# Side-chain preferences of a minibinder against a Sphingomonadaceae MarR regulator

A largely helical surface that mixes aliphatic and aromatic side chains with acidic and other polar groups poses two problems at once. A binder must cover the nonpolar patches closely without crowding them, and it must avoid stranding polar groups away from water or a partner. Such a site, on a MarR family transcriptional regulator from Sphingomonadaceae, was the target of a 94-residue minibinder.

Target sequence (possibly a single domain of the protein): MAAERRARVCRLLIAEREIAGRLIDKIFVSNPLWDILLDIYLAEFEGRLVYQTCLAPGAPPANPHRQSRRLARLGVVERMLDPMDNRRINVRLTPEMRSSFDELMDSLGSLWANE

Starting binder sequence: SAKEQAKILTKMIASLVISPAFQVSIFGESPEEREKAKELVELHKELLKEGKSTREALNEVIKEAEKHAELYPELLRYYYILRRQLEKVEAAAQ

Structure prediction before any mutation:
Amino acid sequence: MAAERRARVCRLLIAEREIAGRLIDKIFVSNPLWDILLDIYLAEFEGRLVYQTCLAPGAPPANPHRQSRRLARLGVVERMLDPMDNRRINVRLTPEMRSSFDELMDSLGSLWANE
Amino acid sequence: SAKEQAKILTKMIASLVISPAFQVSIFGESPEEREKAKELVELHKELLKEGKSTREALNEVIKEAEKHAELYPELLRYYYILRRQLEKVEAAAQ
Repeated sequence: MAAERRARVCRLLIAEREIAGRLIDKIFVSNPLWDILLDIYLAEFEGRLVYQTCLAPGAPPANPHRQSRRLARLGVVERMLDPMDNRRINVRLTPEMRSSFDELMDSLGSLWANE
Repeated sequence: SAKEQAKILTKMIASLVISPAFQVSIFGESPEEREKAKELVELHKELLKEGKSTREALNEVIKEAEKHAELYPELLRYYYILRRQLEKVEAAAQ
């Protein structure tokens, strides 16, 4: 119930950013790492694994180990060995950051539900 | 209708006020930048709980953010763009 509402709000937030970037100003989609964090949050509701390599999209590719270590130092993500393939590293939000994202989704959900 | 679309767009703008400050509270380079951005997130939440309109809440958040403008100039640029967009939406609904 709460998890389902939070996932729905997260999907709406992802869509809202794309719309704002197209219709208002590109500044609203200028941080691709934010989109990746929203997908990491959403992946837990969807039973998906997210690999560390997603943290460095682009051409030329950024260094995903550097981004992953920085976000871990900031308490945003935690890194885990993939249980099916020890050569791969998964990422997920730390419990503290997940709680912050939960609060964000609850706030946005309340904002959008009013009226 | 044009009035209903303006209500939807106003809600979108209100939600966009929270997101950039929340991002700075995570990604800001200094602890001071992160802490001040977190204060803006909390201010916005409280203003909406008090029943402030989207315009009133945005204007108060901008006023507070301007006190520390050197910490997050890109955040202020986001907010000025949002304020201009909100003015257009409100004008179109008249």

All structures and effects on binding were computed, and none was tested by experiment. Binder helices 1 and 4 formed the starting interface. Each mutant was made from the current lead, initially the starting binder, and compared with it. All mutations were in the binder.

## Helix 1 near target Glu16

In the model, M12L appeared to leave the binder no better or worse at binding the target. Met12 had rested against target Glu16, and leucine kept that contact while also reaching Ala20 and Ile24. Either nonpolar side chain seemed adequate here, and the mutation was not retained.

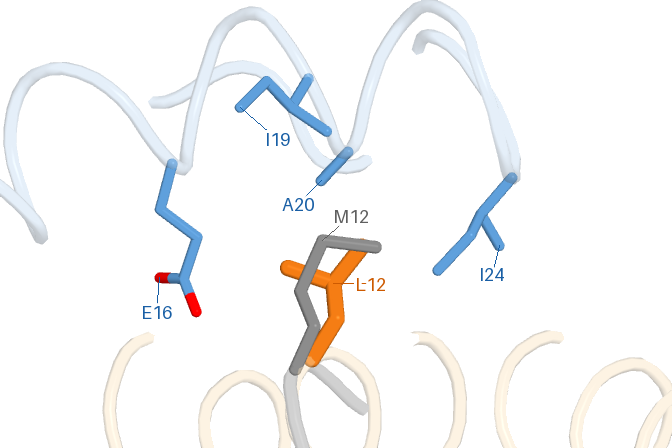
M12L near target Glu16, Ala20 and Ile24, with the old side chain gray, the new one orange and target residues blue, as in all close-ups. In every panel, a dashed line is a polar contact in that particular model; the text follows the consensus of the predictions, so the two can differ.

With L16D in place, the binder was predicted to bind more loosely. Leu16 had lain against target Glu16 and Ala20, whereas aspartate formed a salt bridge with Arg17 and touched Phe28. Binder Ser15 also lost its hydrogen bond to Glu16. The salt bridge probably could not repay these losses and the cost of placing a carboxylate near an acidic residue and nonpolar surface. Leu16 was kept.

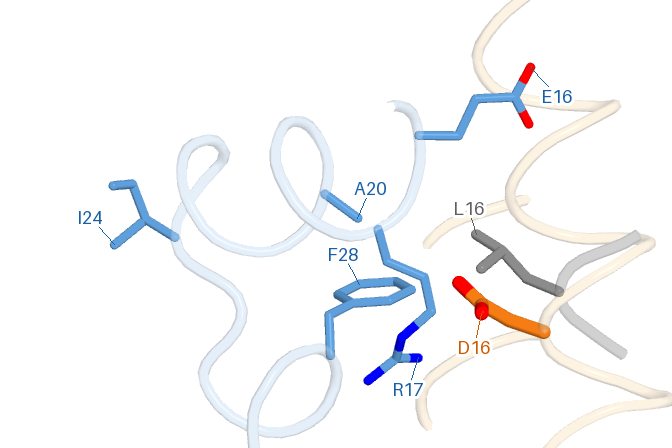
L16D with target Glu16, Arg17, Ala20 and Phe28.

The computed verdict on K11R was unchanged binding. Lys11 had donated a hydrogen bond to the backbone of target Asn114 and touched Glu115, while arginine lay against Trp112 instead. One long cationic side chain apparently served as well as the other, and lysine stayed.

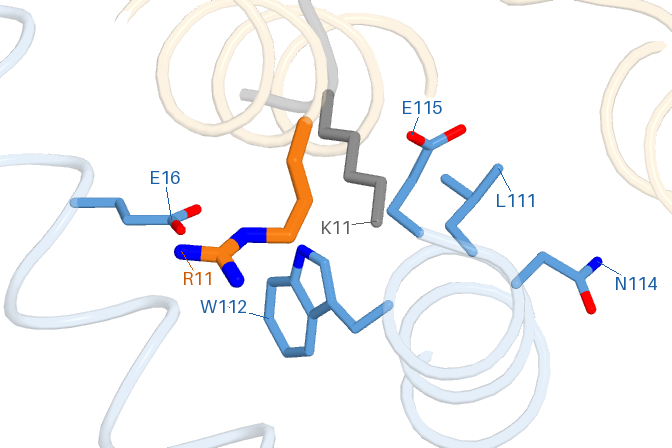
K11R beside target Trp112, Asn114 and Glu115.

## Helix 4 and the target's Ile24–Phe28 stretch

I81F appeared to make the modeled binder neither better nor worse at binding. Ile81 had touched target Asp25, Ile27 and Phe28, and the phenyl ring missed Phe28. Elsewhere, binder Leu9 and Ser15 reached target Ile24 and Leu108, respectively, while binder Ala14 left Leu111. These shifts may have canceled out, and the mutant was set aside.

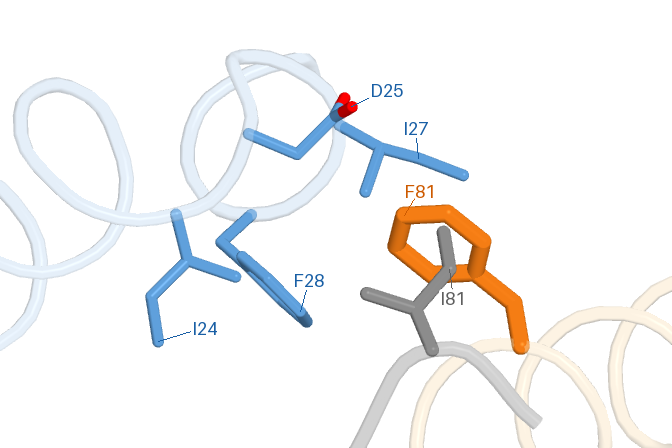
I81F against target Asp25, Ile27 and Phe28.

Once Y78T was introduced, the binder was predicted to bind more tightly. Tyr78 had contacted target Ile27 and Phe28, whereas threonine touched only Phe28, and Lys45 on binder helix 2 now reached target Ser107. Removing a bulky ring may have let the binder settle more comfortably against the target. This mutant became the current lead.

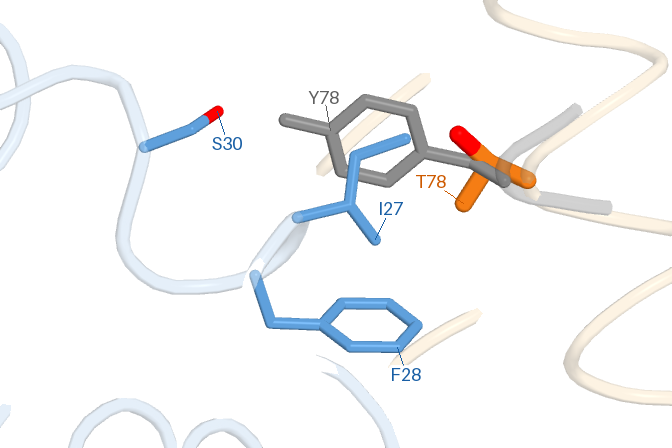
Y78T near target Ile27 and Phe28.

## Helix 1 along the target's Leu104 helix

For A14D+S19T, the modeled verdict was improved binding. Aspartate kept the contact that Ala14 had made with target Leu111. Ser19 had only grazed target Trp34, whereas threonine, with its extra methyl group, met Leu13. Binder Lys11 and Lys45 lost their respective contacts with target Trp112 and Ser107. Better nonpolar filling at position 19 was a plausible explanation, but neither mutation was tried alone. Both were carried forward.

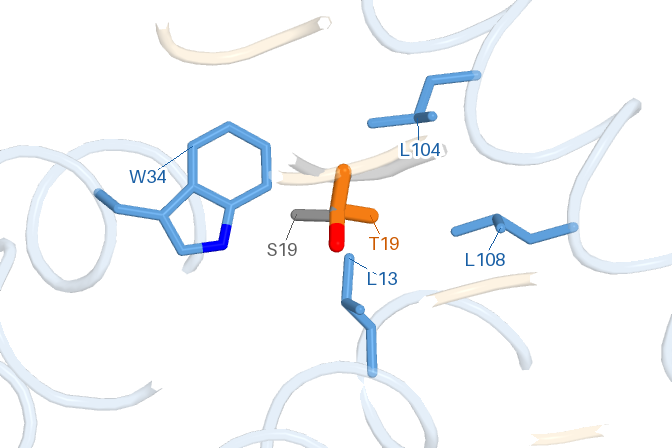
S19T among target Leu13, Trp34, Leu104 and Leu108.

In the model, I18M left the binder far worse at binding the target. Ile18 had made only light contact with target Leu104, Leu108 and Leu111, yet the mutant could not be placed reliably on the target. Such faint contacts did not explain so large an effect, although a compact, branched side chain may have fitted where a longer, flexible one could not. Ile18 was retained.

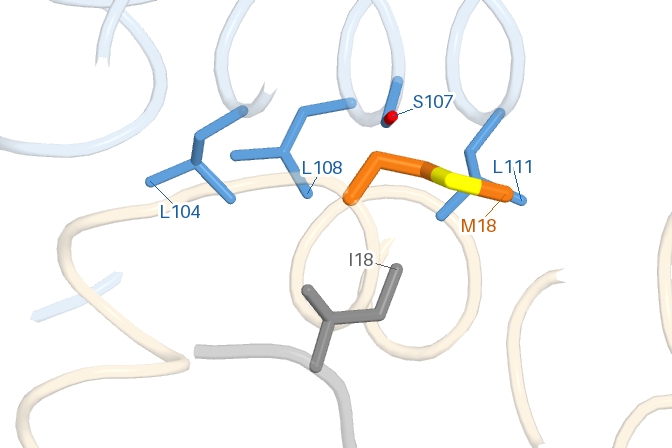
I18M, laid onto the earlier design's pose, with target Leu104, Leu108 and Leu111.

Carrying K11D+F27L, the binder was expected to bind far more loosely. Lys11 had skimmed target Leu111, Trp112 and Asn114, and Phe27 had sat against Leu33 and Leu37. No dependable bound arrangement emerged for the mutant. Reversing a charge near the target's acidic C-terminus could have been responsible, as could shrinking a nonpolar contact, and the pairing left the two unresolved. Neither mutation was kept.

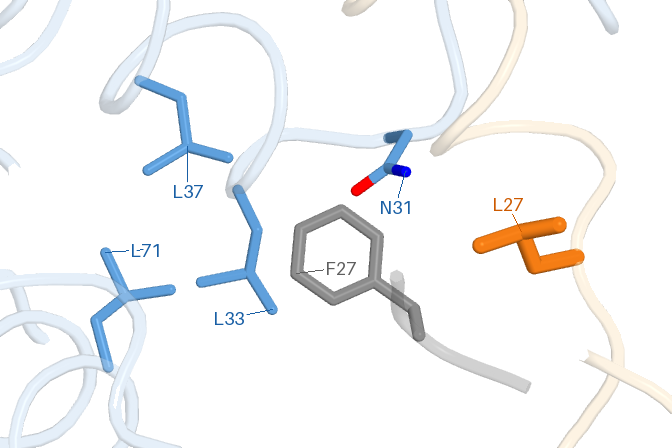
F27L, superimposed on the earlier design's pose, near target Leu33 and Leu37.

The predicted verdict on F22A was sharply reduced binding. Phe22 had nestled among target Trp34, Ser100, Phe101 and Leu104, and with alanine there the binder had no well-defined position on the target. A methyl group could hardly fill the space of a phenyl ring, which suggested that this largely hydrophobic pocket was an anchor point. The current lead kept Phe22.

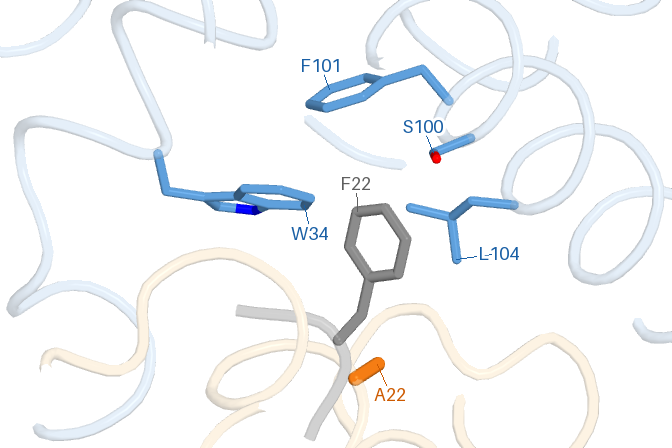
F22A, overlaid on the earlier design's pose, with target Trp34, Ser100, Phe101 and Leu104.

## Helix 4 and neighboring contacts on helices 1 and 2

As modeled, Y79F left the binder about equally good at binding. Neither ring at position 79 made a consistent contact with the target, so the hydroxyl group presumably had little to contribute. Binder Met12 lost its contact with target Ile24 at no evident cost. The mutation was not taken up.

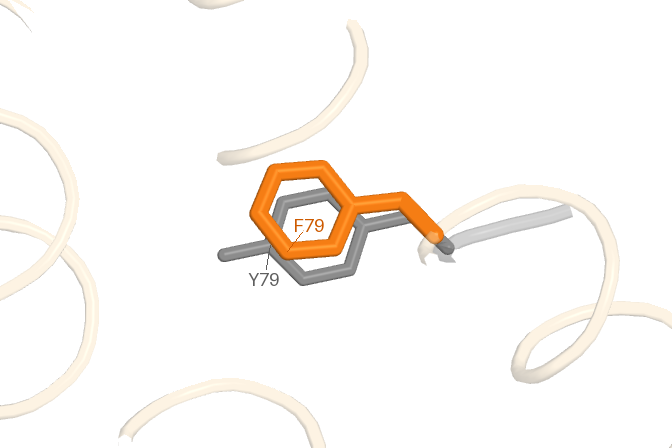
Y79F, with no target residue close enough to be drawn.

With L48S+I81Y installed, the binder was predicted to bind far more loosely. Position 48, on helix 2, only brushed target Leu111 as either leucine or serine. Tyr81 kept the contact of Ile81 with target Asp25 and added a hydrogen bond to it, while binder Met12 shifted from target Ile24 to Ala20. These contacts did not account for the decline. Because phenylalanine had been tolerated at position 81, a loss of internal support from Leu48 was conceivable, but the tyrosine could not be ruled out. The pair was discarded.

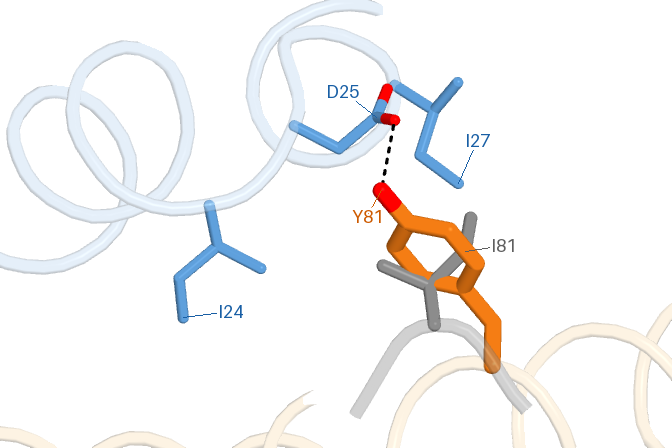
I81Y beside target Ile24, Asp25 and Ile27.

The computed verdict on M12H+Q23L was reduced binding. His12 gained a hydrogen bond to target Glu16 but lacked the methionine's contact with Ile24. Leu23 stayed against target Trp34 but could not reproduce the glutamine's hydrogen bond to Asn31. Binder Ser15, Leu16 and Thr19 picked up contacts with target Leu108, Glu16 and Trp34, respectively, evidently without making up the difference. Either mutation could have caused the loss, and neither was retained.

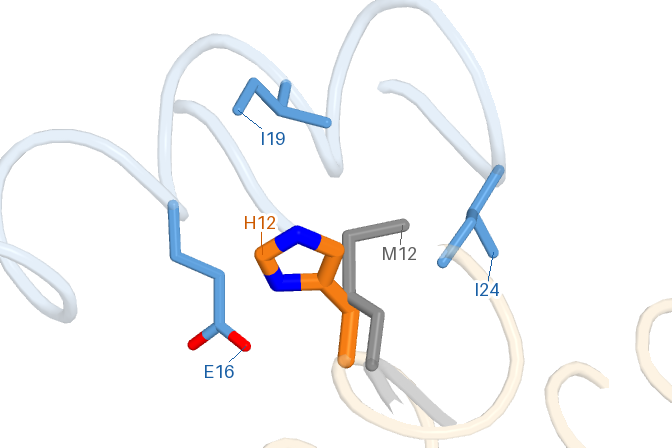
M12H near target Glu16, Ile19 and Ile24.

In the model, P20T appeared to leave the binder better at binding the target. Proline and threonine alike only grazed target Phe28, but binder Lys11, Thr19 and Lys45 gained contacts with target Trp112, Leu104 and Ser107, respectively. Proline lacks a backbone amide hydrogen and constrains a helix, so its replacement may have let helix 1 adjust to the target. The mutant took over as the current lead.

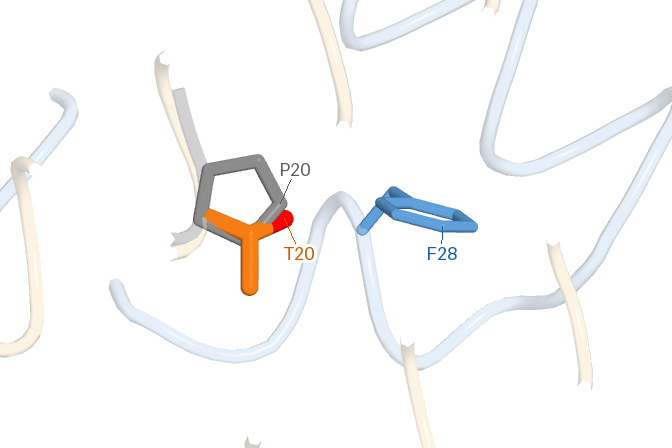
P20T next to target Phe28.

Once Q85N was made, the binder was expected to bind as before. The shorter amide still reached target Ile24, suggesting that side-chain length mattered little here. Binder Lys11 lost its contact with target Trp112 without apparent penalty. Gln85 remained in place.

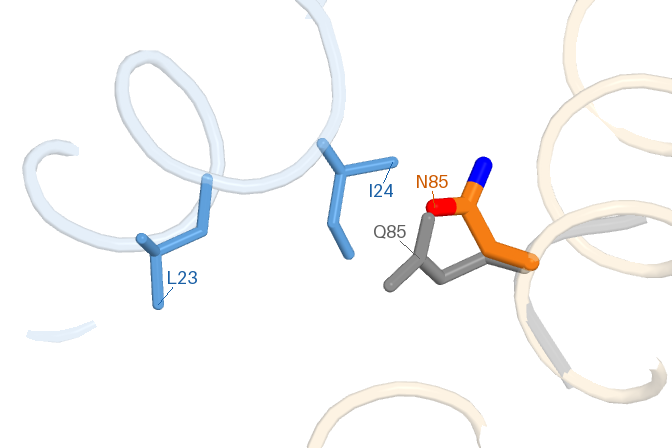
Q85N with target Leu23 and Ile24.

## The helix 1 face toward target Trp34 and Trp112

For S15Y+F27S, the predicted verdict was unchanged binding. Ser15 had hydrogen-bonded to target Glu16 and touched Trp112. Tyrosine gave up that bond but spread across Leu13, Glu16, Leu108, Leu111 and Trp112, and hydrogen-bonded to the Leu108 backbone. Ser27 lost the phenylalanine's contacts with target Leu33, Trp34 and Leu37, making only a backbone hydrogen bond to Arg70. Lesser contacts also shifted around target Leu111 and binder Thr19.

A gain at position 15 may have offset a loss at position 27, although neither was isolated. A ring at position 27 was at least dispensable alongside Tyr15, which cautioned against blaming F27L alone for the earlier K11D+F27L result. The current lead was unchanged.

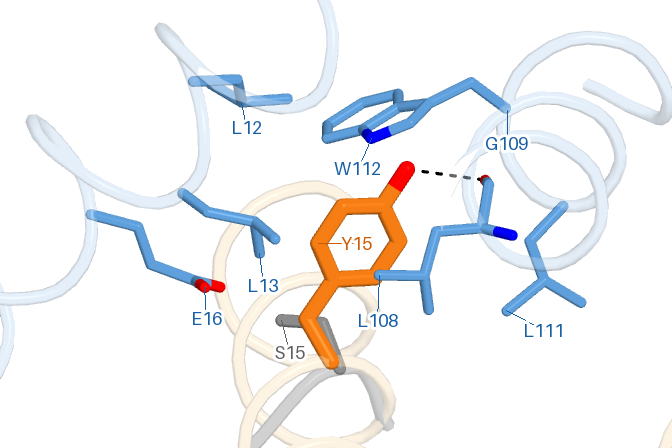
S15Y among target Leu13, Glu16, Leu108, Leu111 and Trp112.

Q23I appeared to leave modeled binding neither better nor worse. Isoleucine kept the glutamine's contact with target Trp34 and gave up the hydrogen bond to Asn31. That bond therefore seemed expendable, pointing toward histidine as the liability in M12H+Q23L, though leucine and isoleucine need not behave alike. Gln23 was kept.

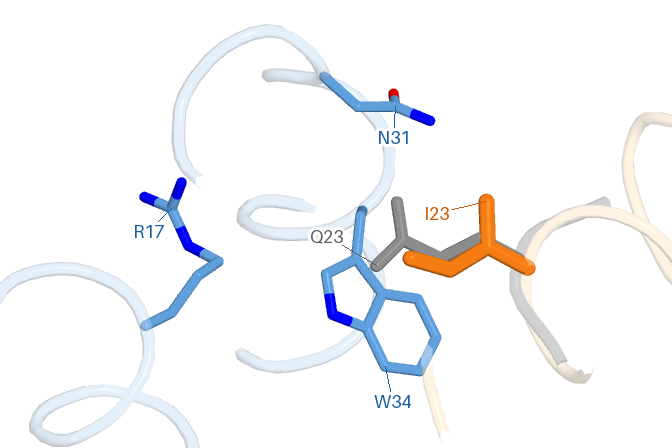
Q23I near target Asn31 and Trp34.

With F22Y in place, the binder was predicted to bind as before. The ring still lay against target Trp34, Phe101 and Leu104, and the contact with Ser100 became a hydrogen bond. Neighboring contacts rearranged, with binder Phe27 reaching target Leu74 and binder Ile26 leaving Phe101, among other shifts. Taken with F22A, this suggested that the ring mattered, while the new bond perhaps only repaid the cost of removing the hydroxyl from water. The mutation was not adopted.

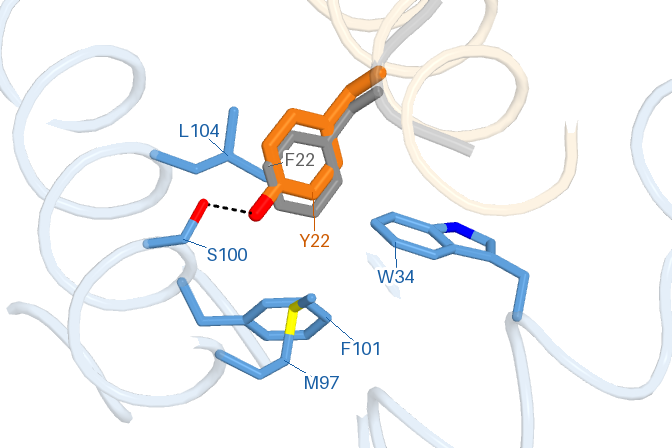
F22Y with target Trp34, Ser100, Phe101 and Leu104.

## The resulting interface

The best design overall carried A14D+S19T+P20T+Y78T. It was predicted to bind far better than the starting binder, with a confidently modeled interface.

Final binder sequence: SAKEQAKILTKMIDSLVITTAFQVSIFGESPEEREKAKELVELHKELLKEGKSTREALNEVIKEAEKHAELYPELLRTYYILRRQLEKVEAAAQ

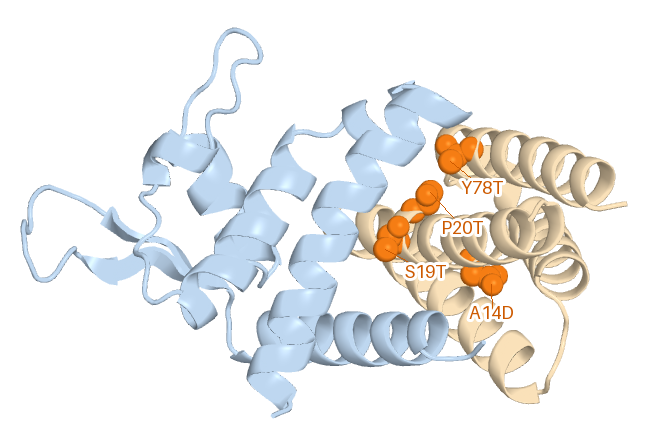
The whole final complex, with the target pale blue, the binder pale orange and side chains that differ from the start shown as orange spheres.

The predictions favored an interface carried by helix 1, with an aromatic ring, phenylalanine or tyrosine, at binder position 22 in the pocket of target Trp34, Phe101 and Leu104. They preferred isoleucine at position 18, beside the target's leucines, and leucine at position 16, against Ala20 and Phe28. Binder Ile26 and Phe27 extended this nonpolar face to target Leu33, Leu37, Val76 and Met97, although Ile26 was never varied and Phe27 never alone. Methionine or leucine suited position 12, lysine or arginine position 11, and glutamine or isoleucine position 23.

Near target Phe28, the models favored threonine over tyrosine at binder position 78 and over proline at position 20. Asp14 and Thr19 were favored as a pair. The predictions argued against alanine at 22, methionine at 18 and aspartate at 16, and against the combinations K11D+F27L, L48S+I81Y and M12H+Q23L. No mutant in which a new side chain added a hydrogen bond or salt bridge improved predicted binding, so this site appeared to reward well-fitted nonpolar contact more than extra polar links.